Designing a minibinder for a YprB ribonuclease H-like domain

A glutamate stands out on one helix of this target, a negative charge flanked by leucines, a cysteine and a phenylalanine. The target is the YprB ribonuclease H-like domain-containing protein from Verrucomicrobiota, possibly just one domain of it, and the binder is a 78-residue miniprotein. Every structure and outcome here is a computational prediction, and none comes from an assay.

Target sequence: MGEGDPAAGGFYYKFVTKDIVYFDLETQRTAGDVGGWNRKQLMKVSLAVIFSTKDGNYTIYPEKQVGELVTRLQRADMVVGYNILHFDYEVLMGYTVLDLPHYLPTLDLMVDVERAVGHRLALNALAQATLGIGKIADGLDAIRWWREGKLLQIAEYCCFDVKVTRLVHEYALQHGELFYTDRFFRKRKISVNWRCL

Starting binder: MRRRRDDDDELILEFYARLGRLFDRFQDDDDSSDASQSVSISSDGKPKVSSSGASSSTVSIILALVQFVLRLVRDNDD

A model of the two together, with the target as the first chain:
Amino acid sequence: MGEGDPAAGGFYYKFVTKDIVYFDLETQRTAGDVGGWNRKQLMKVSLAVIFSTKDGNYTIYPEKQVGELVTRLQRADMVVGYNILHFDYEVLMGYTVLDLPHYLPTLDLMVDVERAVGHRLALNALAQATLGIGKIADGLDAIRWWREGKLLQIAEYCCFDVKVTRLVHEYALQHGELFYTDRFFRKRKISVNWRCL
Amino acid sequence: MRRRRDDDDELILEFYARLGRLFDRFQDDDDSSDASQSVSISSDGKPKVSSSGASSSTVSIILALVQFVLRLVRDNDD
């Protein structure tokens, strides 16, 4: 961290001091288990993962550390995720009274993708067409693993989704575009404008 | 619920069995960041790979998973 050195240090310090936190969580229960998508606060967290660009590392938060997760998210300059405004933050409402969409500076990549395309796309659809990254699992697999006590598999999967979220976002920052494959198997461009903080 | 040694042993064995697959699964952005890596020869003659910046995402994921496994084992032993 530099103080009062605007020449080369100013550029370096500005880049290093931004804290973009990529975030995803997995649940213990499906929406069906809790009686509908309007009850996400009852789905309960199995674990969550973040990647912080400032810290340069991944951190895994089991359910009992959700309070620590929320405190950590509050310190981010931006929280980035995929459908986190309408899913992950609503699941977290079972653990905190904080109005997360109001207090967390948030970039939800699905919001902008859906607006540009006219319908929702899975993160894996973007990752496959943009980066060539294949699907390894989905959220129902994570809930099955929870029922089987396989916490390590859940953590691996969640880390993978956080990494993919970061790579998709970084690709779009660099190129201004993402891709998906339409129903006719043609690669389509999505123009996005996630210039910077 | 009482801690079971078999549960710890199973978790540790699962983690070891997964290490190779974890390394392979998470390498793709490290491949794209190979230009940020350096290779040198250590004093014992073996090649040494150094990563810089955010290029070490695979290593950081593996470290996070190691810490997670260690916490699970420690909590189970209590």

That glutamate is the target's E156. The binder's first helix lies along the target's L152, Q153, E156 and F160, while its second reaches L151, A155 and the strand carrying N57, Y58 and I60. Each variant is made from the baseline, the best design so far, and compared with it.

Would you rate I61->V as positive, negative or null for affinity? Null, most likely. On the binder's second helix, I61 rests against the target's Y58, C159 and K163. The shorter valine keeps Y58 and C159 but lets go of K163, suggesting that this last contact is dispensable. The baseline stays.

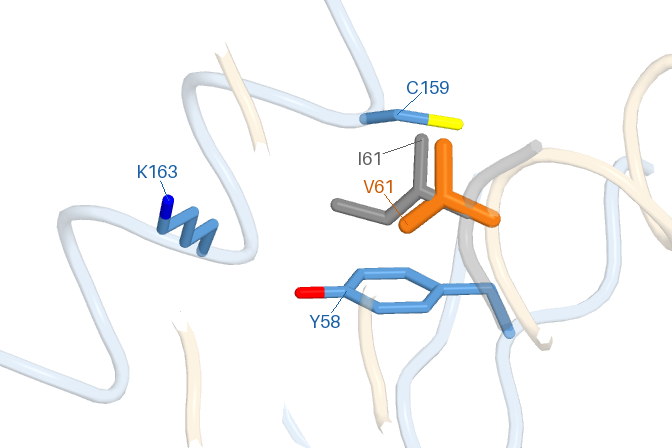
I61->V beside the target's Y58, C159 and K163, with the old side chain gray, the new one orange and target residues blue. These views use one predicted model apiece and draw its polar contacts as dashes; some don't hold up in repeat predictions, and the text doesn't count them.

Is the S60->H variant predicted to strengthen or weaken binding? Neither; predicted binding stays about the same. The second-helix serine lies against the target's N57, whereas histidine meets Y58 and hydrogen bonds to the backbone of G56. This looks like an even trade, and serine remains.

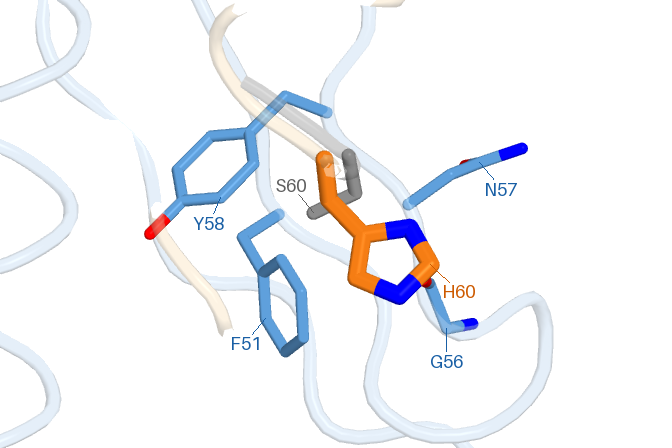
S60->H with the target's G56, N57 and Y58.

Which label fits Q27->R/S43->L/K46->D/L65->I: beneficial, detrimental or neutral? Beneficial, by prediction. Of the binder's three loop positions, 27 only grazes the target's K163 before and after, while 43 and 46 make no lasting contact. On the second helix, L65 sits against the target's I60 and A155, but isoleucine merely brushes I60 and L152. These contacts do not explain the gain, and no single replacement can take the credit. All four enter the baseline.

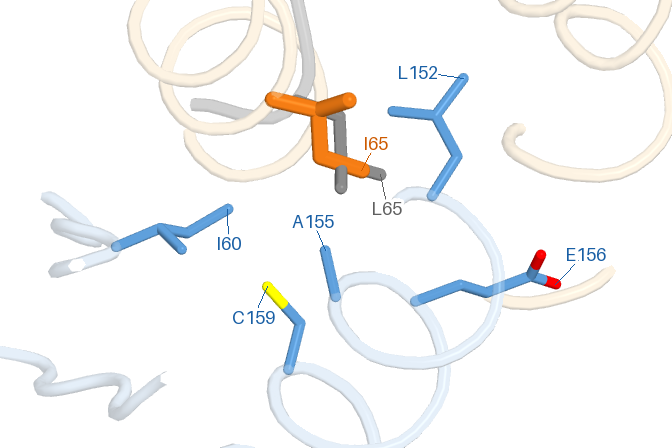
L65->I among the target's I60, L152, A155, E156 and C159.

Relative to the baseline, would V49->I be expected to raise or lower binding? Neither; it would likely leave binding unchanged. Position 49 is on the binder's second strand, where neither residue engages the target. Valine stays.

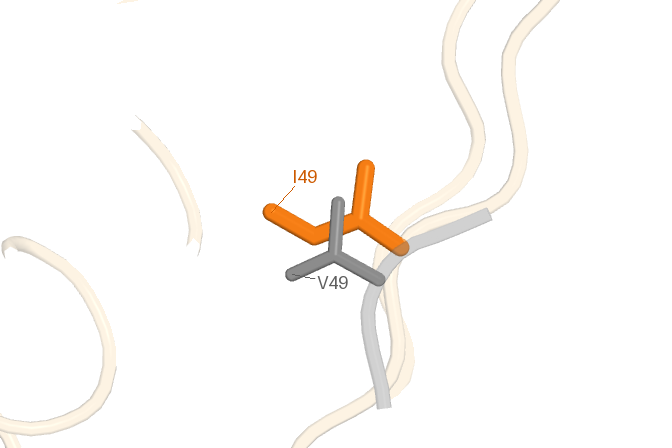
V49->I, with no target residue near enough to draw.

Where does F15->A belong: stronger binder, weaker binder or no change? Weaker binder, in the prediction. Phenylalanine and alanine alike only skim the target's L152 from the first helix. Farther along, however, the binder's F26 loses its hold on C159 and its backbone hydrogen bond to K163, and D28 loses its salt bridge to K163. The ring may help position the helix, and the baseline keeps it.

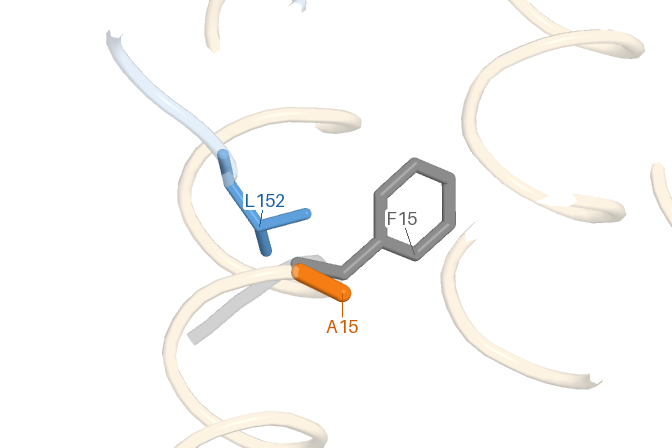
F15->A next to the target's L152.

How would you rate F15->W for affinity: positive, negative or null? Negative, most likely. Tryptophan gives up even the light touch on the target's L152, and new contacts from the binder's V69 and R71 do not compensate. Since a smaller and a larger residue both fare worse, phenylalanine may be the size that suits the binder's own packing. F15 stays.

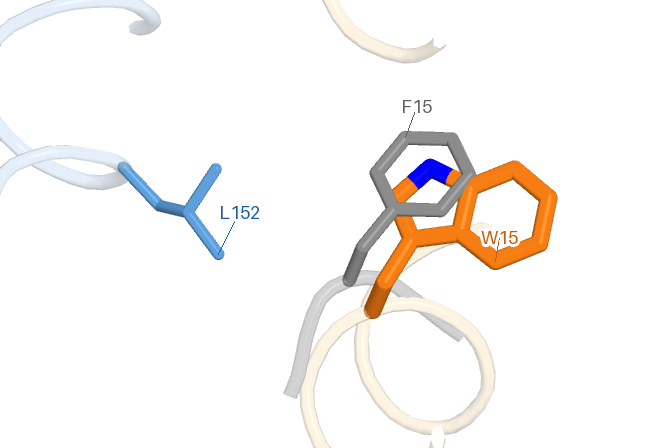
F15->W next to the target's L152.

Is R5->Q predicted to strengthen or weaken binding? Neither; the prediction hardly moves. The replacement removes a positive charge early in the first helix, where neither side chain settles against the target. It is not carried forward.

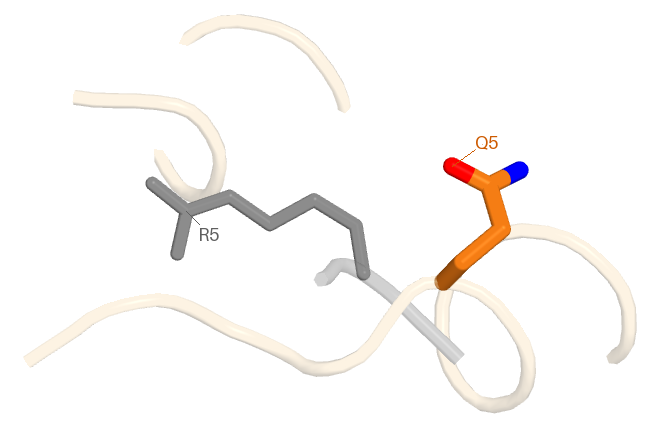
R5->Q, with no target residue within drawing range.

Is D75->A beneficial, detrimental or neutral? Neutral, as modelled. Late in the second helix, D75 just reaches the target's K64, and alanine makes no lasting contact. Opposite charges can attract, but this pairing seems too fleeting to matter. The baseline is unchanged.

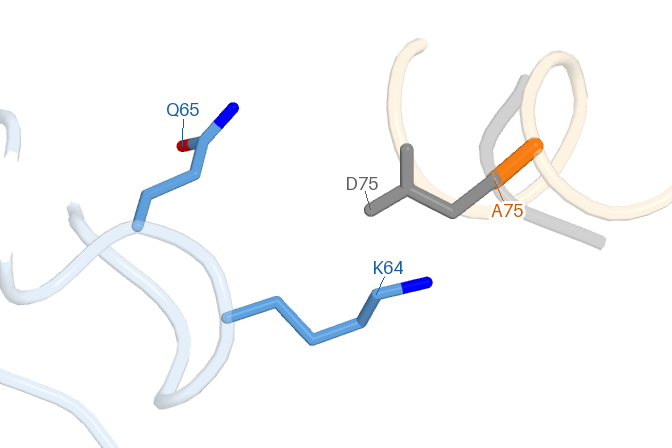
D75->A near the target's K64 and Q65.

Compared with the baseline, should Q37->I raise or lower binding? Raise it, most likely. Neither residue holds a contact with the target from this spot on the binder's first strand, and the binder's F68 even loses its contact with the target's L152. The interface therefore offers no explanation. Isoleucine favors strands and might steady the binder's fold, though that is conjecture. I37 joins the baseline.

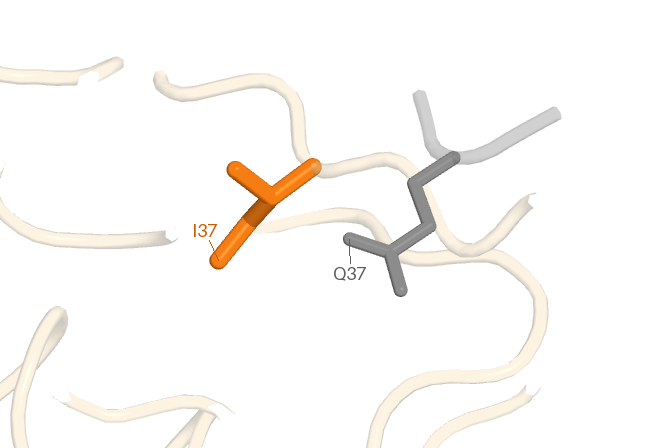
Q37->I, with the old binder laid onto the new pose and no target residue close enough to show.

Which bin takes D77->N: stronger binder, weaker binder or no change? No change is predicted. At the end of the second helix, neither the acid nor its uncharged amide engages the target, so aspartate stays.

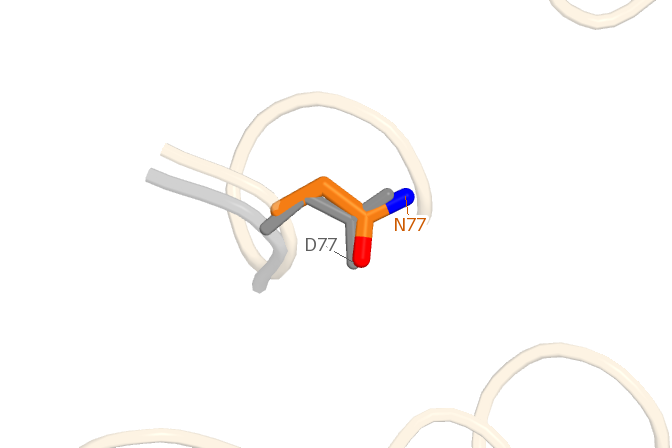
D77->N, with no target residue nearby to draw.

Would you call D28->E positive, negative or null for affinity? Null, most likely. In this baseline, the loop aspartate only grazes the target's K163. The longer glutamate forms a salt bridge with R166, but an exposed ion pair competes with water and may add little. D28 is retained.

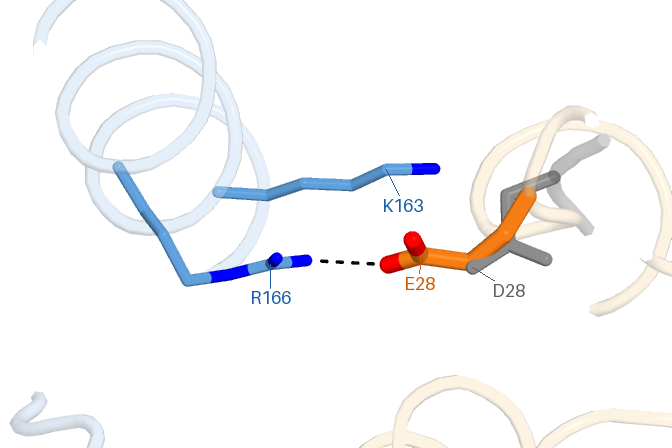
D28->E with the target's K163 and R166.

Is the L22->P variant predicted to strengthen or weaken binding? Predicted to weaken it, and greatly. L22 lies against the target's E156, which proline scarcely reaches. Proline also lacks the backbone NH that a helix needs for hydrogen bonding, so it probably distorts the first helix where it crosses the site. Leucine stays.

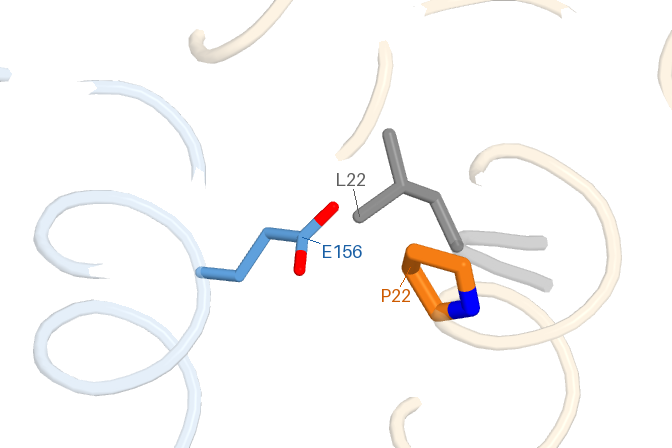
L22->P beside the target's E156.

Which label suits R18->A: beneficial, detrimental or neutral? Detrimental, by a wide predicted margin. From the first helix, arginine lays its long chain against the target's L152 and Q153 and forms a salt bridge with E156. Alanine keeps only a faint touch on E156, and the binder's F26 loses much of its grip as well. The binder's R21 picks up contacts with Q153 and E156 without rescuing the variant. R18 apparently supplies both shape and charge, and it stays.

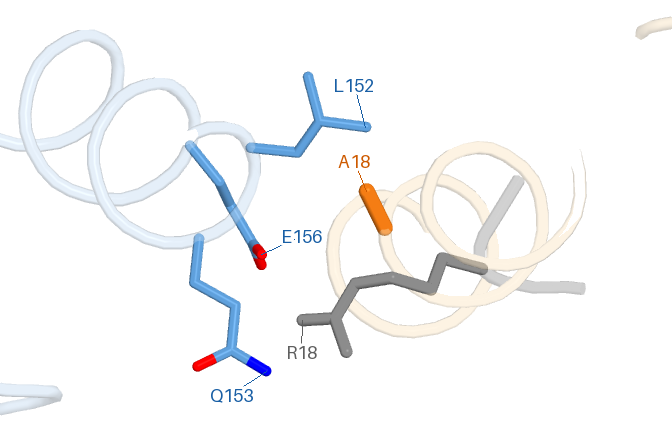
R18->A with the target's L152, Q153 and E156.

Relative to the baseline, would F26->R/S60->E/I65->L/R71->A be expected to raise or lower binding? Lower it, most likely, and by a lot. F26, at the end of the first helix, covers the target's E156, C159 and F160 and hydrogen bonds to K163 through the backbone; arginine only brushes F160 and K163. On the second helix, position 60 shifts from the target's N57 to Y58, leucine at 65 fits against L152, A155 and E156, and alanine at 71 gives up P62 and Q65. Trading an aromatic ring for a positive charge beside a lysine is a plausible culprit, but this variant cannot separate the four effects. None is kept.

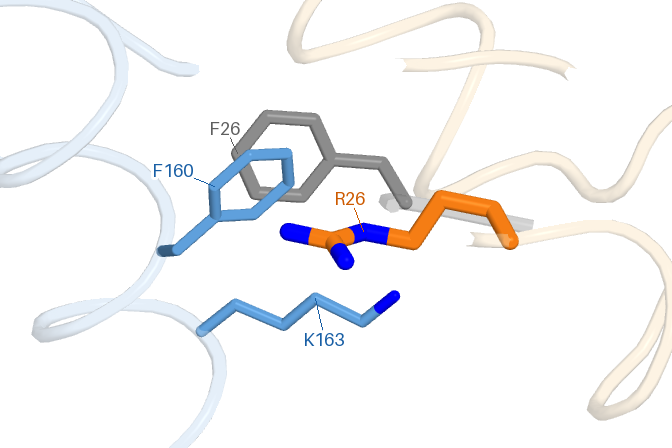
F26->R near the target's F160 and K163, with the old binder laid onto the new pose.

How would you sort I65->A: stronger binder, weaker binder or no change? A much weaker binder, by prediction. Isoleucine touches the target's I60, L152 and C159 only lightly, and alanine retains just a trace of I60. Even so, the larger side chain may fill space between these nonpolar residues and brace the binder's helices. I65 stays.

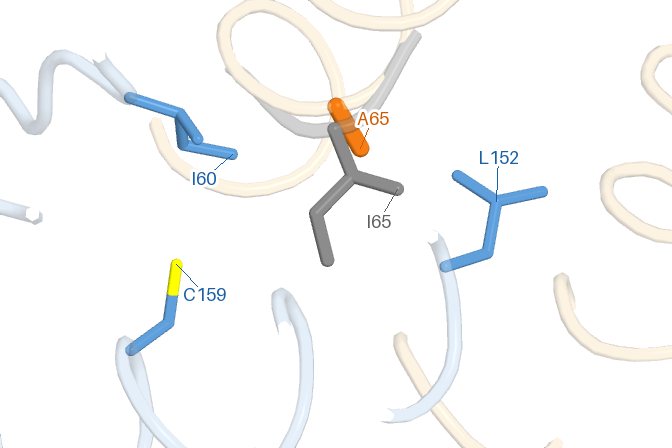
I65->A among the target's I60, L152 and C159.

Is I65->D positive, negative or null for affinity? Strongly negative, most likely. The variant has no reliable modelled placement on the target, so its contacts cannot be read. Aspartate would bring a charge into the nonpolar surroundings of isoleucine, which fits the inference that this position needs hydrophobic bulk. The baseline holds.

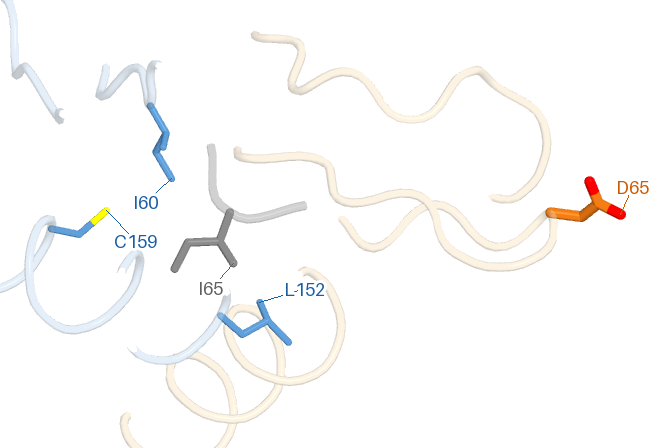
I65->D laid onto the earlier design's pose, with the target's I60, L152 and C159.

Is L11->E predicted to strengthen or weaken binding? Predicted to weaken it sharply. On the first helix, L11 meets the target's L152, leucine against leucine. Glutamate makes no lasting contact, and the binder's E14 also leaves L152 while R25 leaves I136 and F160. A charge seems poorly suited to this greasy spot, and its effect may spread along the helix. L11 is kept.

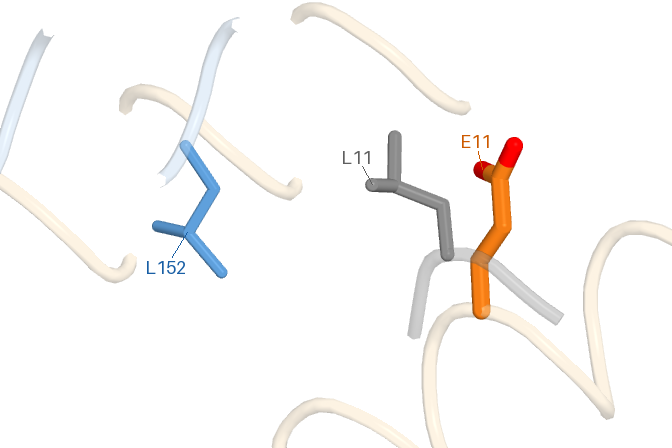
L11->E beside the target's L152.

Would you label R71->T beneficial, detrimental or neutral? Beneficial, as computed. From the second helix, arginine rests on the target's P62 and Q65 and hydrogen bonds to Q65, while threonine barely reaches either. The contacts do not account for the gain, although holding a long, flexible side chain in place may cost more than it returns. T71 enters the baseline.

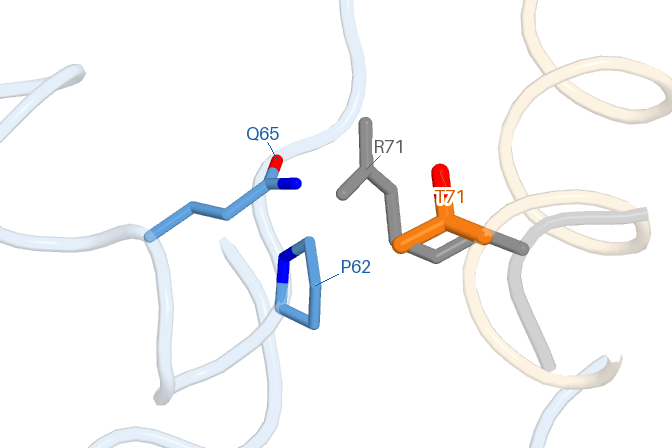
R71->T near the target's P62 and Q65.

This variant is the best overall, carrying Q27->R/Q37->I/S43->L/K46->D/L65->I/R71->T. It is predicted to bind far better than the start, with a confidently modelled interface.

Final binder: MRRRRDDDDELILEFYARLGRLFDRFRDDDDSSDASISVSISLDGDPKVSSSGASSSTVSIILAIVQFVLTLVRDNDD

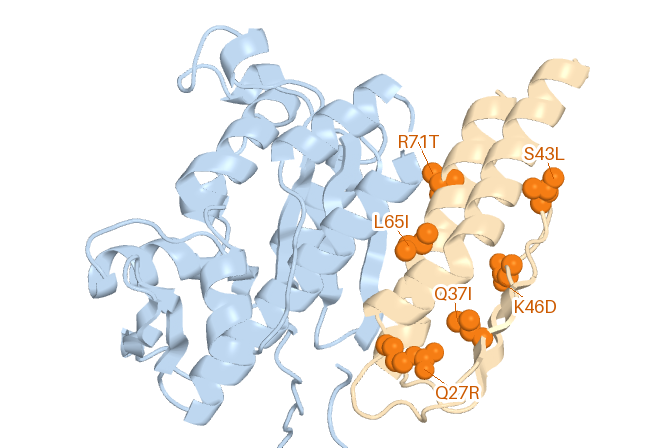
The final complex, with the target pale blue, the binder pale orange and side chains that differ from the start as orange spheres.

What does this target want from a binder? The predictions favor a first helix that surrounds the target's E156 with arginines, above all R18, joined in the final model by R21 and R25. They also favor leucine at binder position 11 against the target's L152, leucine at 22 against E156, and phenylalanine at 15. F26 covers the target's C159 and F160, though it is never tested alone.

On the second helix, the predictions favor a bulky hydrophobe at 65, isoleucine or valine at 61, and threonine over arginine at 71. F68 and L72, never replaced, cover the target's L151, with F68 also reaching L47, I60, P62 and A155. Away from the interface, isoleucine is favored at 37, while the replacements tried at 5, 28, 49, 75 and 77 make little difference. The things to avoid are acidic residues at 11 or 65, alanine at 15, 18 or 65, tryptophan at 15 and proline at 22.